User: The target is the CS domain-containing protein from Aphanomyces astaci: MARRSSAILDDAAAAYHPTDDDATAILSRAVDPSGQFGWTQTLEELYVYVPVRPRIVRKGVNVLATQSTDHHWFTVIVDTIPRVHAQLAAPVQCALLDWEIAAQKESSPFYTRAVLATSTGPSMEVCITLVKQAPARWGSLFS

The starting antibody Fv is: VH: EVQLQQSGAELVRPGALVKLSCKASGFTLYRYVLHWVKQRPEQGLEWIGWILVYRDKTIYDPRFRGKASITADTSSNTAYLQLSSLTSEDAAVYYCATSKGYLSLIMSYWGQGTTLTVSA VL: DIQMTQSPSSLFASLGGKVTITCKASQDIGKSLAWFQHKPGKGPRLLIHYASTLQPGIPSRFSGSGSGRDYSFSISNLEPEDIATYYCLQYGDLSTFGGGTKLEIK

Predicted structure:
């Protein structure tokens, strides 16, 4: 039987069992002090945002998450320059990594409504989705 | 109770097309990774691909590109495997499998399998 | 793509004994490795994921270990119900089953 949104978890001794609405809830958002990236998360997913120049093309972007026993490298290269290269705080399911180039939206930690009228073009970002190996809130993106 | 209920055995001719189904119950397929796996008689298991409906994403082993097409219908909570241009090499048992949790590649639950026979 | 080499292809063992099956990946898969039991007429059964994590309800006589490219699976205190074919699966990049190991008990 397919699960409906009306079910509520009430067993305090049992593991948390999210609904579809809980699975999409944004648990946190942050912009790195360097300004090189921002990120948000749900219980199951990480969304990473890397600002890029307006005319960026897909060939100019490389996004990698390394499936390795000892290291959980996450790398974003834009126009041959490493914008992000660090160890993820915990393992992810690398086969489910996805990304796109998109205009900045309200979902981005970089979004600000106040500057849209004066912009000379849309703010563009590499928007990356990572899937956590174990659902949990991460205190930081990187270790 | 999580269950995957697969369609019944199929007997088809070479060159034909067949569509196998896998109905999920006890969970909504939308956010779960659903896999298809082939098992030939006296052969090993071969992974065909998976679908993740909420992303409208399907991924295939290169050996099955052009042979297999994986789709799903959220209104019936059913995934499908379509096989085209059938040959004797496609005669096999086909399984669907899914995870216990959202967005997991782990094949925790398996359907009972569907036997496909290809004969002239 | 990642290739998986599973050894041995078949085993004969005694009740109460121990067997070990290995899988070697063509590259580091970061413990993204599962072990399955497959019996005729039934769907495969997940035993272990993430190289060593035992699924709920699976007896502790089943175990897995390994890292990098090299992984092992063991069954101790063999019972008649353990007669099956066993497969490893890497799920770090696409997914690839090993060739399988048919276990028979004398």
């Amino acid at each position: 039987m397919a699960r409906r949104s009306s079910a509520i978890l009430d067993d305090a001794a049992a593991a948390y069992h999210p609904t579809d609405d809980d699975a999409t809830a944004i648990l946190s958002r942050a912009v790195d002090p360097s300004g090189q990236f921002g990120w948000t998360q749900t219980l199951e997913e990480l969304y990473v945002y890397v600002p890029v120049r307006p005319r960026i093309v897909r060939k100019g972007v490389n996004v990698l998450a390394t499936q390795s026993t000892d290291h959980h490298w996450f790398t974003v290269i834009v126009d041959t320059i490493p914008r992000v290269h660090a160890q993820l705080a915990a393992p992810v399911q690398c086969a489910l990594l996805d990304w796109e180039i998109a205009a900045q939206k309200e979902s981005s930690p970089f979004y600000t409504r106040a500057v849209l009228a004066t912009s000379t073009g849309p703010s563009m970002e590499v928007c990356i989705t990572l899937v956590k190996q174990a659902p949990a809130r991460w205190g930081s993106l990187f270790s | 109770e999580v269950q995957l209920q697969q369609s019944g055995a199929e007997l088809v001719r070479p060159g034909a097309l067949v569509k196998l189904s896998c109905k999920a119950s006890g969970f909504t397929l939308y956010r779960y990774v659903l896999h298809w796996v082939k098992q030939r008689p006296e052969q090993g298991l071969e992974w065909i691909g998976w679908i993740l409906v909420y992303r409208d994403k399907t991924i295939y082993d290169p050996r099955f590109r052009g042979k297999a097409s994986i789709t799903a219908d959220t209104s019936s909570n059913t995934a499908y495997l379509q096989l085209s241009s059938l040959t004797s090499e496609d005669a096999a048992v086909y399984y669907c499998a899914t995870s216990k949790g959202y967005l997991s590649l782990i094949m925790s639950y398996w359907g009972q399998g569907t036997t496909l026979t290809v004969s002239a | 793509d990642i290739q998986m080499t599973q050894s041995p292809s078949s085993l004969f063992a005694s009740l109460g004994g121990k067997v070990t099956i290995t899988c070697k990946a063509s590259q580091d898969i970061g413990k993204s490795l599962a072990w399955f039991q497959h019996k005729p007429g039934k769907g495969p059964r997940l035993l272990i994921h993430y190289a060593s994590t035992l699924q709920p309800g699976i007896p502790s006589r089943f175990s897995g270990s390994g890292s990098g490219r090299d992984y092992s699976f063991s069954i101790s205190n063999l019972e008649p119900e353990d007669i099956a074919t066993y497969y490893c699966l890497q799920y770090g990049d696409l997914s690839t089953f090993g060739g399988g190991t048919k276990l028979e008990i004398k």

Every structure and binding effect here is computed, not measured.

The first step is H:Arg31→Leu/H:Arg55→Leu, with each chain numbered sequentially, H: and L: marking the heavy and light chains, and target residues unprefixed. What happens?

Expert: Both arginines form salt bridges with the target's Glu45, and H:Arg55 also rests against Thr129. The variant ranks lower than the start, which remains the current lead. No reliable pose emerges, but leucine cannot pair with a carboxylate, so lost charge pairing is a likely cause.

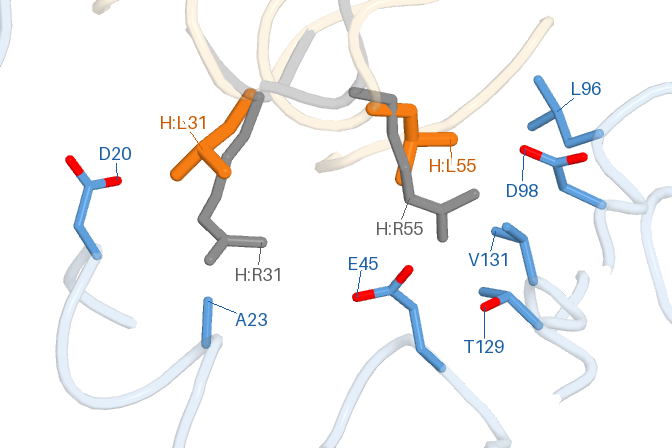
H:Arg31→Leu/H:Arg55→Leu is overlaid on the earlier pose near Glu45 and Thr129, with old side chains gray, new ones orange and target residues blue. The close-ups each come from a single predicted structure, whose polar contacts are dashed; only those that persist from model to model count as bonds in the text.

User: What about H:Arg31→Tyr alone?

Expert: This replaces the CDR-H1 partner of Glu45 while keeping H:Arg55. Predicted affinity falls, and the change is dropped. The tyrosine's placement is uncertain; in this design, its ring probably cannot make up for the salt bridge.

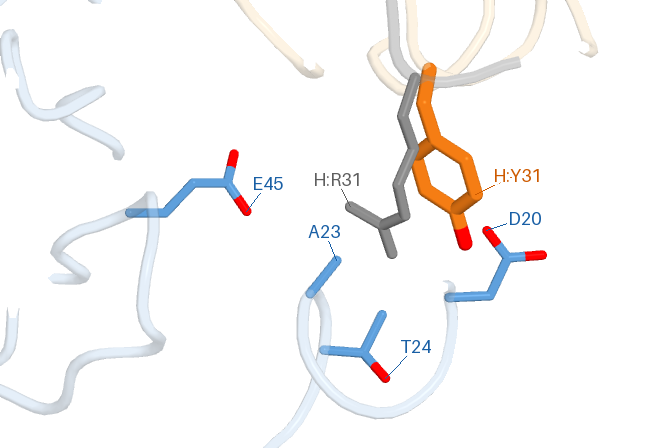
H:Arg31→Tyr is shown with Asp20, Ala23, Thr24 and Glu45.

User: How does L:Gly92→Ser fare?

Expert: This CDR-L3 glycine grazes Gln67, Cys94 and Ala95. The ranking is essentially unchanged, so glycine stays. Serine only brushes Cys94 and Ala95, apparently adding little.

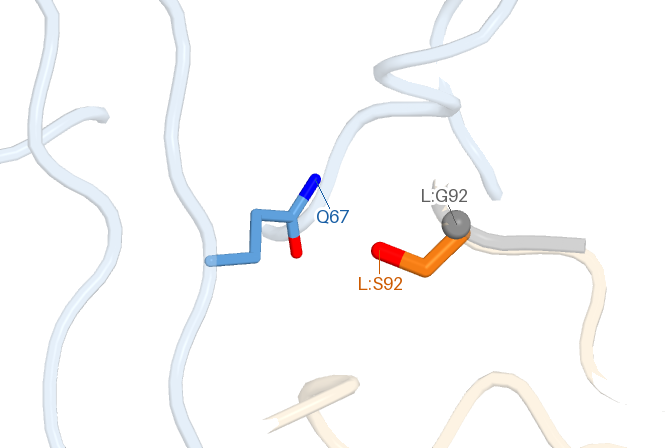
L:Gly92→Ser appears beside Gln67.

User: And H:Arg31→Leu/H:Leu103→Phe?

Expert: H:Arg31 pairs with Glu45, while H:Leu103 in CDR-H3 lies against that glutamate and hydrogen-bonds to Gln93 through its backbone. The pair is expected to hurt binding and is discarded. With no trustworthy pose, the lost charge, the bulkier ring or both could be responsible.

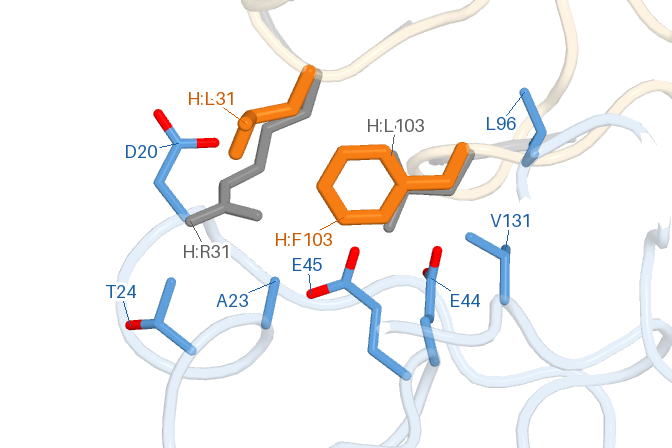
H:Arg31→Leu/H:Leu103→Phe is drawn with target residues including Glu44, Glu45 and Val131.

User: What does H:Thr28→Ser/L:Asp28→Glu do?

Expert: H:Thr28 has no stable target contact, whereas L:Asp28 in CDR-L1 hydrogen-bonds to Ser68 and Thr69. This step ranks lower and is set aside. Its geometry is unresolved. Glutamate keeps the charge but may overreach those partners, though the heavy-chain change could also matter.

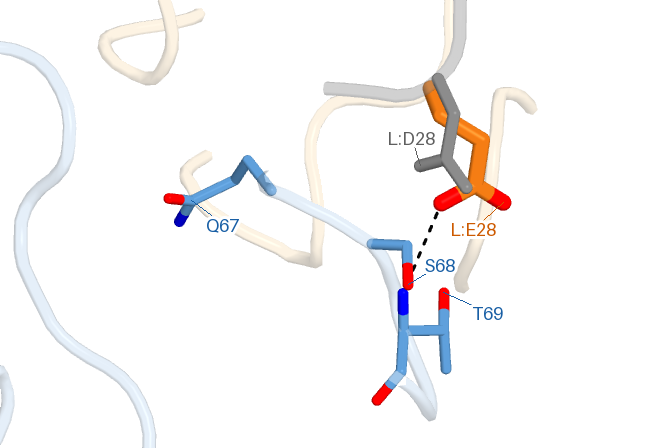
L:Asp28→Glu is shown near Gln67, Ser68 and Thr69.

User: How about H:Phe27→Gln/H:Ser104→Val?

Expert: H:Phe27 makes no lasting contact, and H:Ser104 just skims Gln93. Together the changes are predicted to impair binding, so neither is kept. The complex cannot be modelled confidently, but removing an aromatic ring or adding a branched side chain might disturb loop shape.

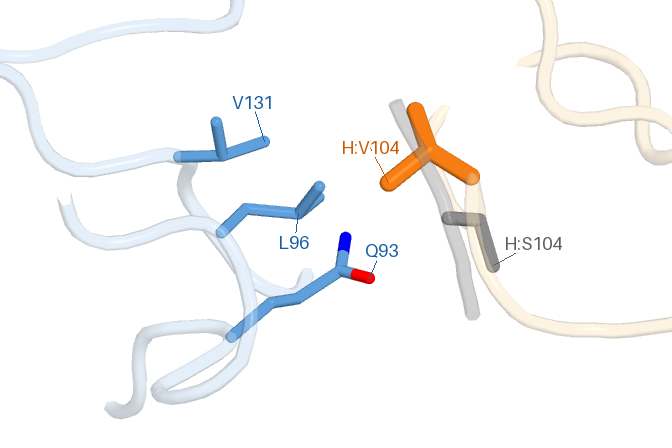
H:Ser104→Val appears with Gln93, Leu96 and Val131.

User: What happens with L:Gly92→Asn?

Expert: This is again the glycine lightly touching Gln67, Cys94 and Ala95. Predicted affinity rises, making this the current lead. Asparagine touches the same residues just as lightly, so the contacts do not explain the gain. Since serine made no difference, the amide or asparagine's backbone preferences may suit this loop.

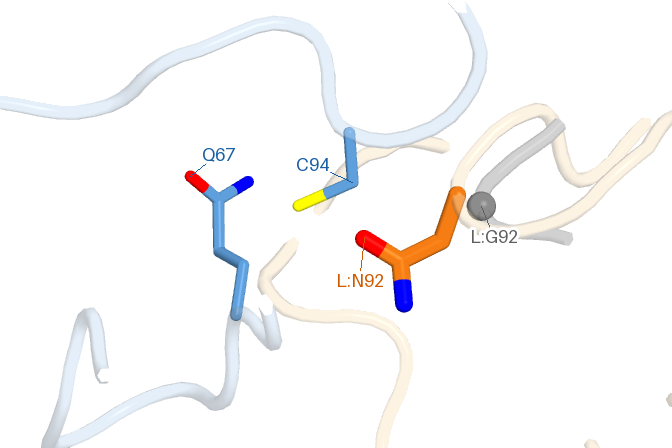
L:Gly92→Asn is drawn beside Gln67 and Cys94.

User: And H:Tyr32→His/H:Leu103→Asn?

Expert: H:Tyr32 has no consistent partner; H:Leu103 sits against Glu45, with its backbone bonded to Gln93. The variant ranks far lower than the current lead and is rejected. It yields no dependable pose. A shorter, polar residue at H:103 plausibly sacrifices packing, although the histidine's share cannot be separated.

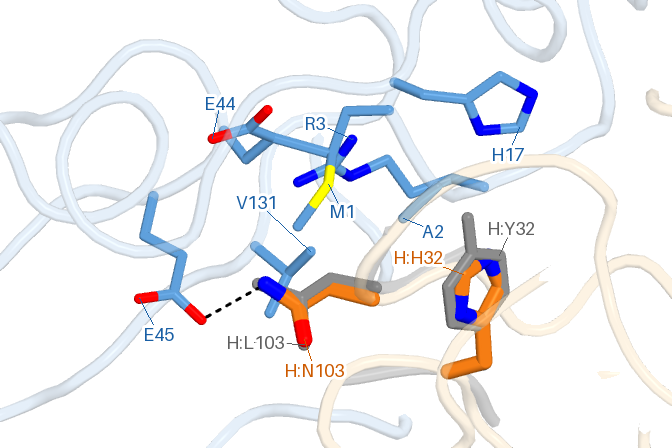
H:Tyr32→His/H:Leu103→Asn is shown with target residues including His17, Glu45 and Val131.

User: What comes of H:Val33→Leu/H:Gly101→Arg?

Expert: H:Val33 packs against Leu96, and H:Gly101 has no regular contact. The pair is expected to help and joins the current lead. H:Leu33 keeps the Leu96 contact, H:Arg101 reaches Pro135, and H:Leu103 now also meets Val131. Broader packing probably accounts for the gain, but neither change can be credited alone.

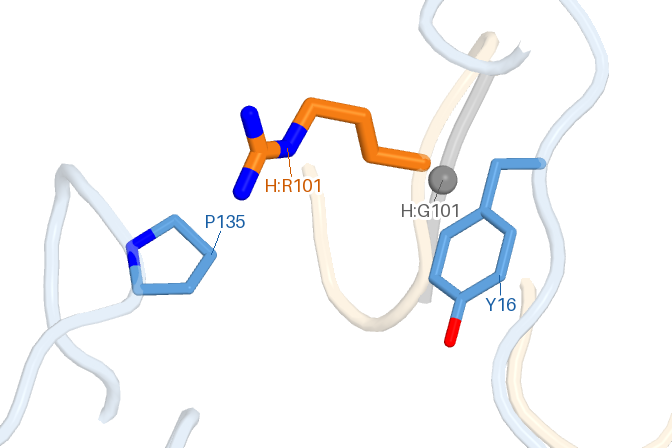
H:Gly101→Arg appears with Tyr16 and Pro135.

User: How does H:Ile106→Asp do?

Expert: This CDR-H3 isoleucine does not steadily engage the target. Predicted affinity falls, so it stays. Aspartate finds no partner either, yet other contacts move. H:Arg101 gains a salt bridge to Glu44 and L:Tyr50 meets Pro91, while H:Tyr54 loses its packing against Glu45 and H:Arg31 loses Asp20 and Ala23, its partners in the current lead. The isoleucine may support the loop arrangement.

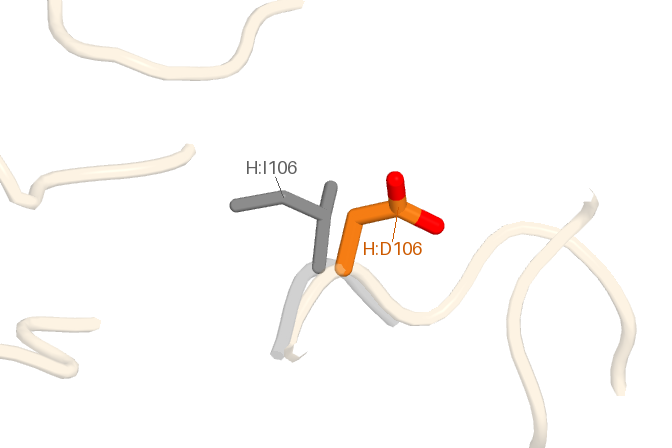
H:Ile106→Asp is shown with no target residue close enough to draw.

User: What about H:Leu34→Ile?

Expert: H:Leu34 in CDR-H1 also lacks a stable target contact. The change is predicted to improve binding and is carried forward. Isoleucine likewise stays off the target, but H:Arg101 picks up packing against Asp10. Different branching may adjust how the loops sit, an indirect effect.

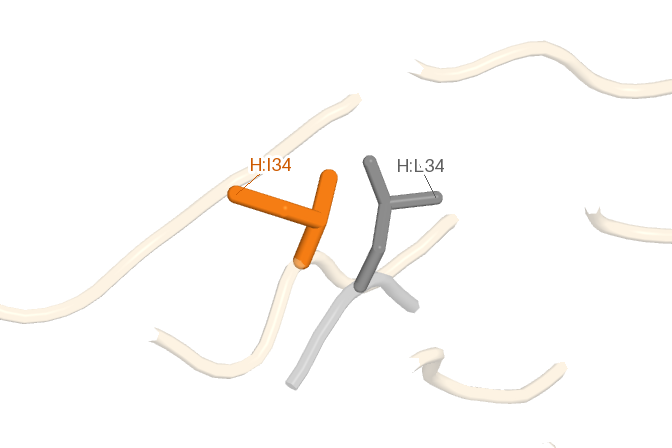
H:Leu34→Ile appears without any nearby target residue.

User: And H:Tyr109→Val?

Expert: This CDR-H3 tyrosine has no persistent target partner. The variant ranks about level with the current lead and is not adopted. Valine makes no steady contact either, and new packing between H:Tyr32 and His17 seems to bring no net benefit.

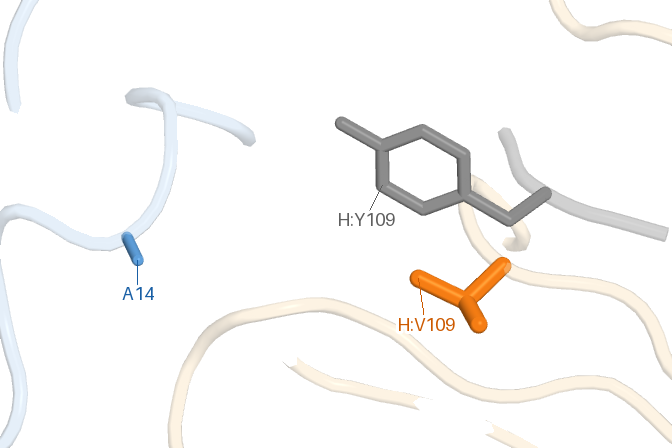
H:Tyr109→Val is drawn with Ala14.

User: What does H:Arg31→Phe/L:Lys31→Asn do?

Expert: In the current lead, H:Arg31 rests on Ala23 and L:Lys31 on Thr69. Predicted affinity holds roughly steady, and neither change is kept. The pose shifts: H:Phe31 covers Asp20, Ala23 and Thr24, while L:Asn31 only grazes Thr69. H:Tyr54 gains Thr24 and H:Leu103 gains Glu44, but H:Arg101 loses Asp10. Replacing H:Arg31 may cost less now that it no longer pairs with Glu45, or the light-chain change may offset a loss.

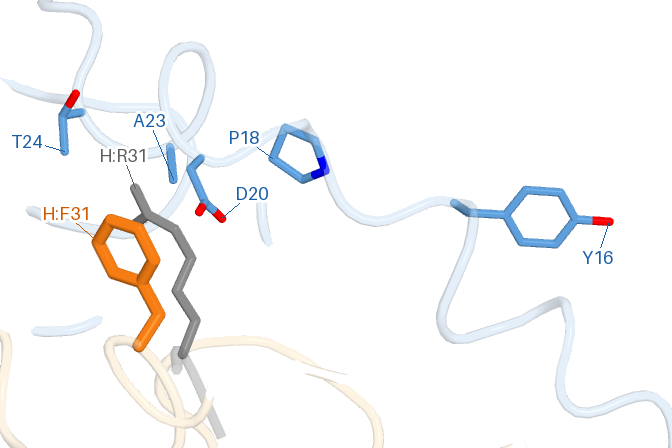
H:Arg31→Phe is shown with Tyr16, Pro18, Asp20, Ala23 and Thr24.

User: How about H:Leu33→Glu?

Expert: H:Leu33 lies against the target's Leu96. Predicted affinity falls sharply, and leucine is retained. No reliable structure results, but pressing a carboxylate against a hydrophobic side chain would strip away its water without supplying a polar partner.

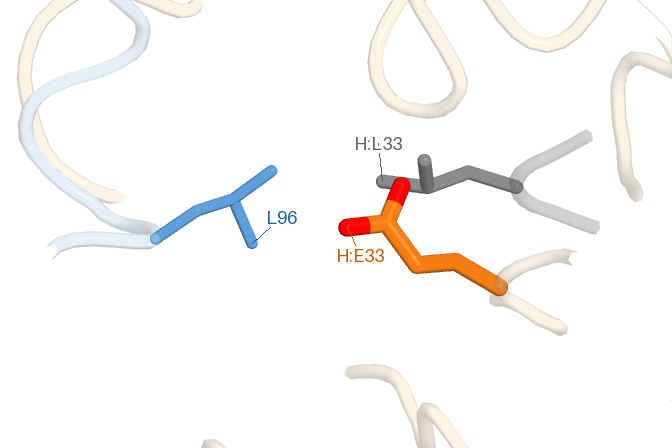
H:Leu33→Glu appears beside Leu96.

User: What happens with H:Phe27→Asn/H:Tyr32→Glu?

Expert: H:Phe27 has no firm contact, and H:Tyr32 brushes Ala15 and Tyr16. This step is expected to hurt, so the current lead stands. H:Glu32 hydrogen-bonds to His17, which H:Asn27 also skims, but H:Tyr54 stops packing against Glu45. Both variants replacing H:Phe27 rank lower, suggesting a structural role, though neither isolates it.

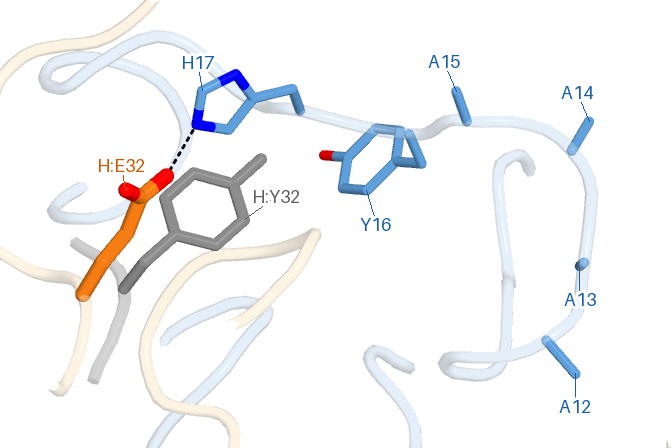
H:Tyr32→Glu is drawn with the target stretch from Ala12 to His17.

User: And L:Lys31→Ala/L:Asp93→Ser?

Expert: L:Lys31 leans on Thr69, and L:Asp93 lightly touches Ala95. The variant ranks higher and becomes the current lead. Alanine gives up the Thr69 contact and serine remains marginal at Ala95, so the contacts leave the gain unexplained. Removing charges that lack an opposite charge on the target might ease desolvation.

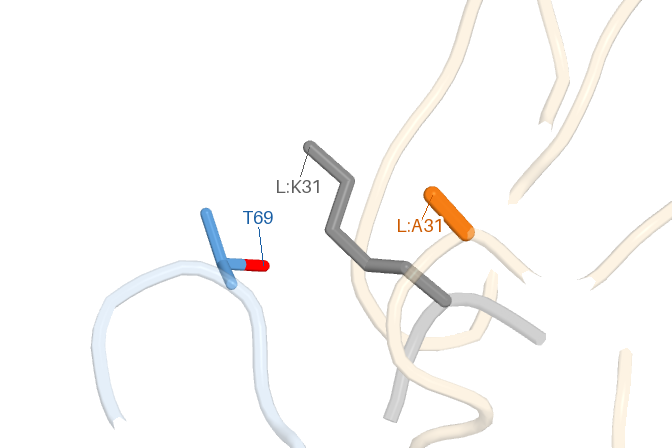
L:Lys31→Ala is shown near Thr69.

User: How does H:Leu33→Val/H:Tyr102→Pro fare?

Expert: H:Leu33 meets Leu96, while H:Tyr102 nestles among His17, Pro18, Ala23 and Glu44 and hydrogen-bonds to the Pro18 backbone. Predicted binding is about the same, so the current lead stays. Valine only grazes Leu96, as proline does Tyr16 and Glu44. H:Tyr54 loses its hydrogen bond to Tyr47, and packing disappears between H:Leu103 and Val131 and between H:Leu105 and Gln93. However, H:Arg31 forms a salt bridge with Glu44, H:Arg101 meets Tyr16 and H:Leu103 meets Glu44, which may compensate.

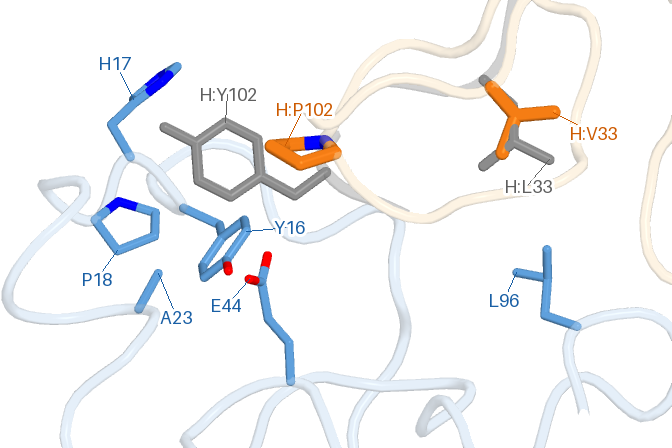
H:Leu33→Val/H:Tyr102→Pro appears with Tyr16, His17, Pro18, Ala23, Glu44 and Leu96.

User: Which design is best overall, and what does this target want?

Expert: The current lead, which ranks far higher than the start, carries H:Val33→Leu/H:Leu34→Ile/H:Gly101→Arg and L:Lys31→Ala/L:Gly92→Asn/L:Asp93→Ser. Its sequence is: VH: EVQLQQSGAELVRPGALVKLSCKASGFTLYRYLIHWVKQRPEQGLEWIGWILVYRDKTIYDPRFRGKASITADTSSNTAYLQLSSLTSEDAAVYYCATSKRYLSLIMSYWGQGTTLTVSA VL: DIQMTQSPSSLFASLGGKVTITCKASQDIGASLAWFQHKPGKGPRLLIHYASTLQPGIPSRFSGSGSGRDYSFSISNLEPEDIATYYCLQYNSLSTFGGGTKLEIK

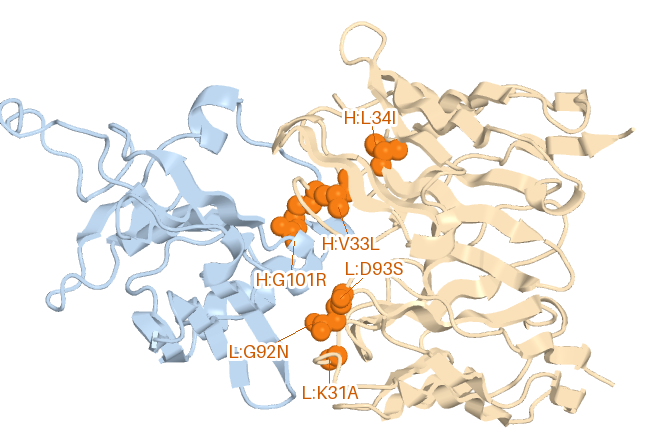
The final complex shows the target in pale blue and the binder in pale orange, with side chains differing from the start as orange spheres.

In this confidently modelled interface, the predictions favor basic residues facing the target's acids: H:Arg31 at Asp20, H:Arg55 at Glu45 and H:Lys57 at Asp98. They also favor hydrophobic side chains around Leu96, supplied by H:Leu33, H:Trp50 and H:Leu105, with H:Leu103 against Glu45 and Val131. H:Tyr54 hydrogen-bonds to Glu45 and Tyr47, and the long H:Arg101 reaches Gln133 and Pro135. H:Tyr102 packs around Pro18 but appears replaceable in at least one combination.

On the light chain, small or neutral residues are favored at L:31 and L:93, taken together. So are aspartate at L:28, beside Ser68, and asparagine at L:92, whose backbone bonds to that of Ala95 in the final model.

The predictions disfavor an acid at H:33 most clearly, and also one at H:106. They argue against removing arginines paired with Glu45 and, on evidence from paired changes only, against polar replacements for H:Phe27 or a polar or bulkier residue in place of H:Leu103.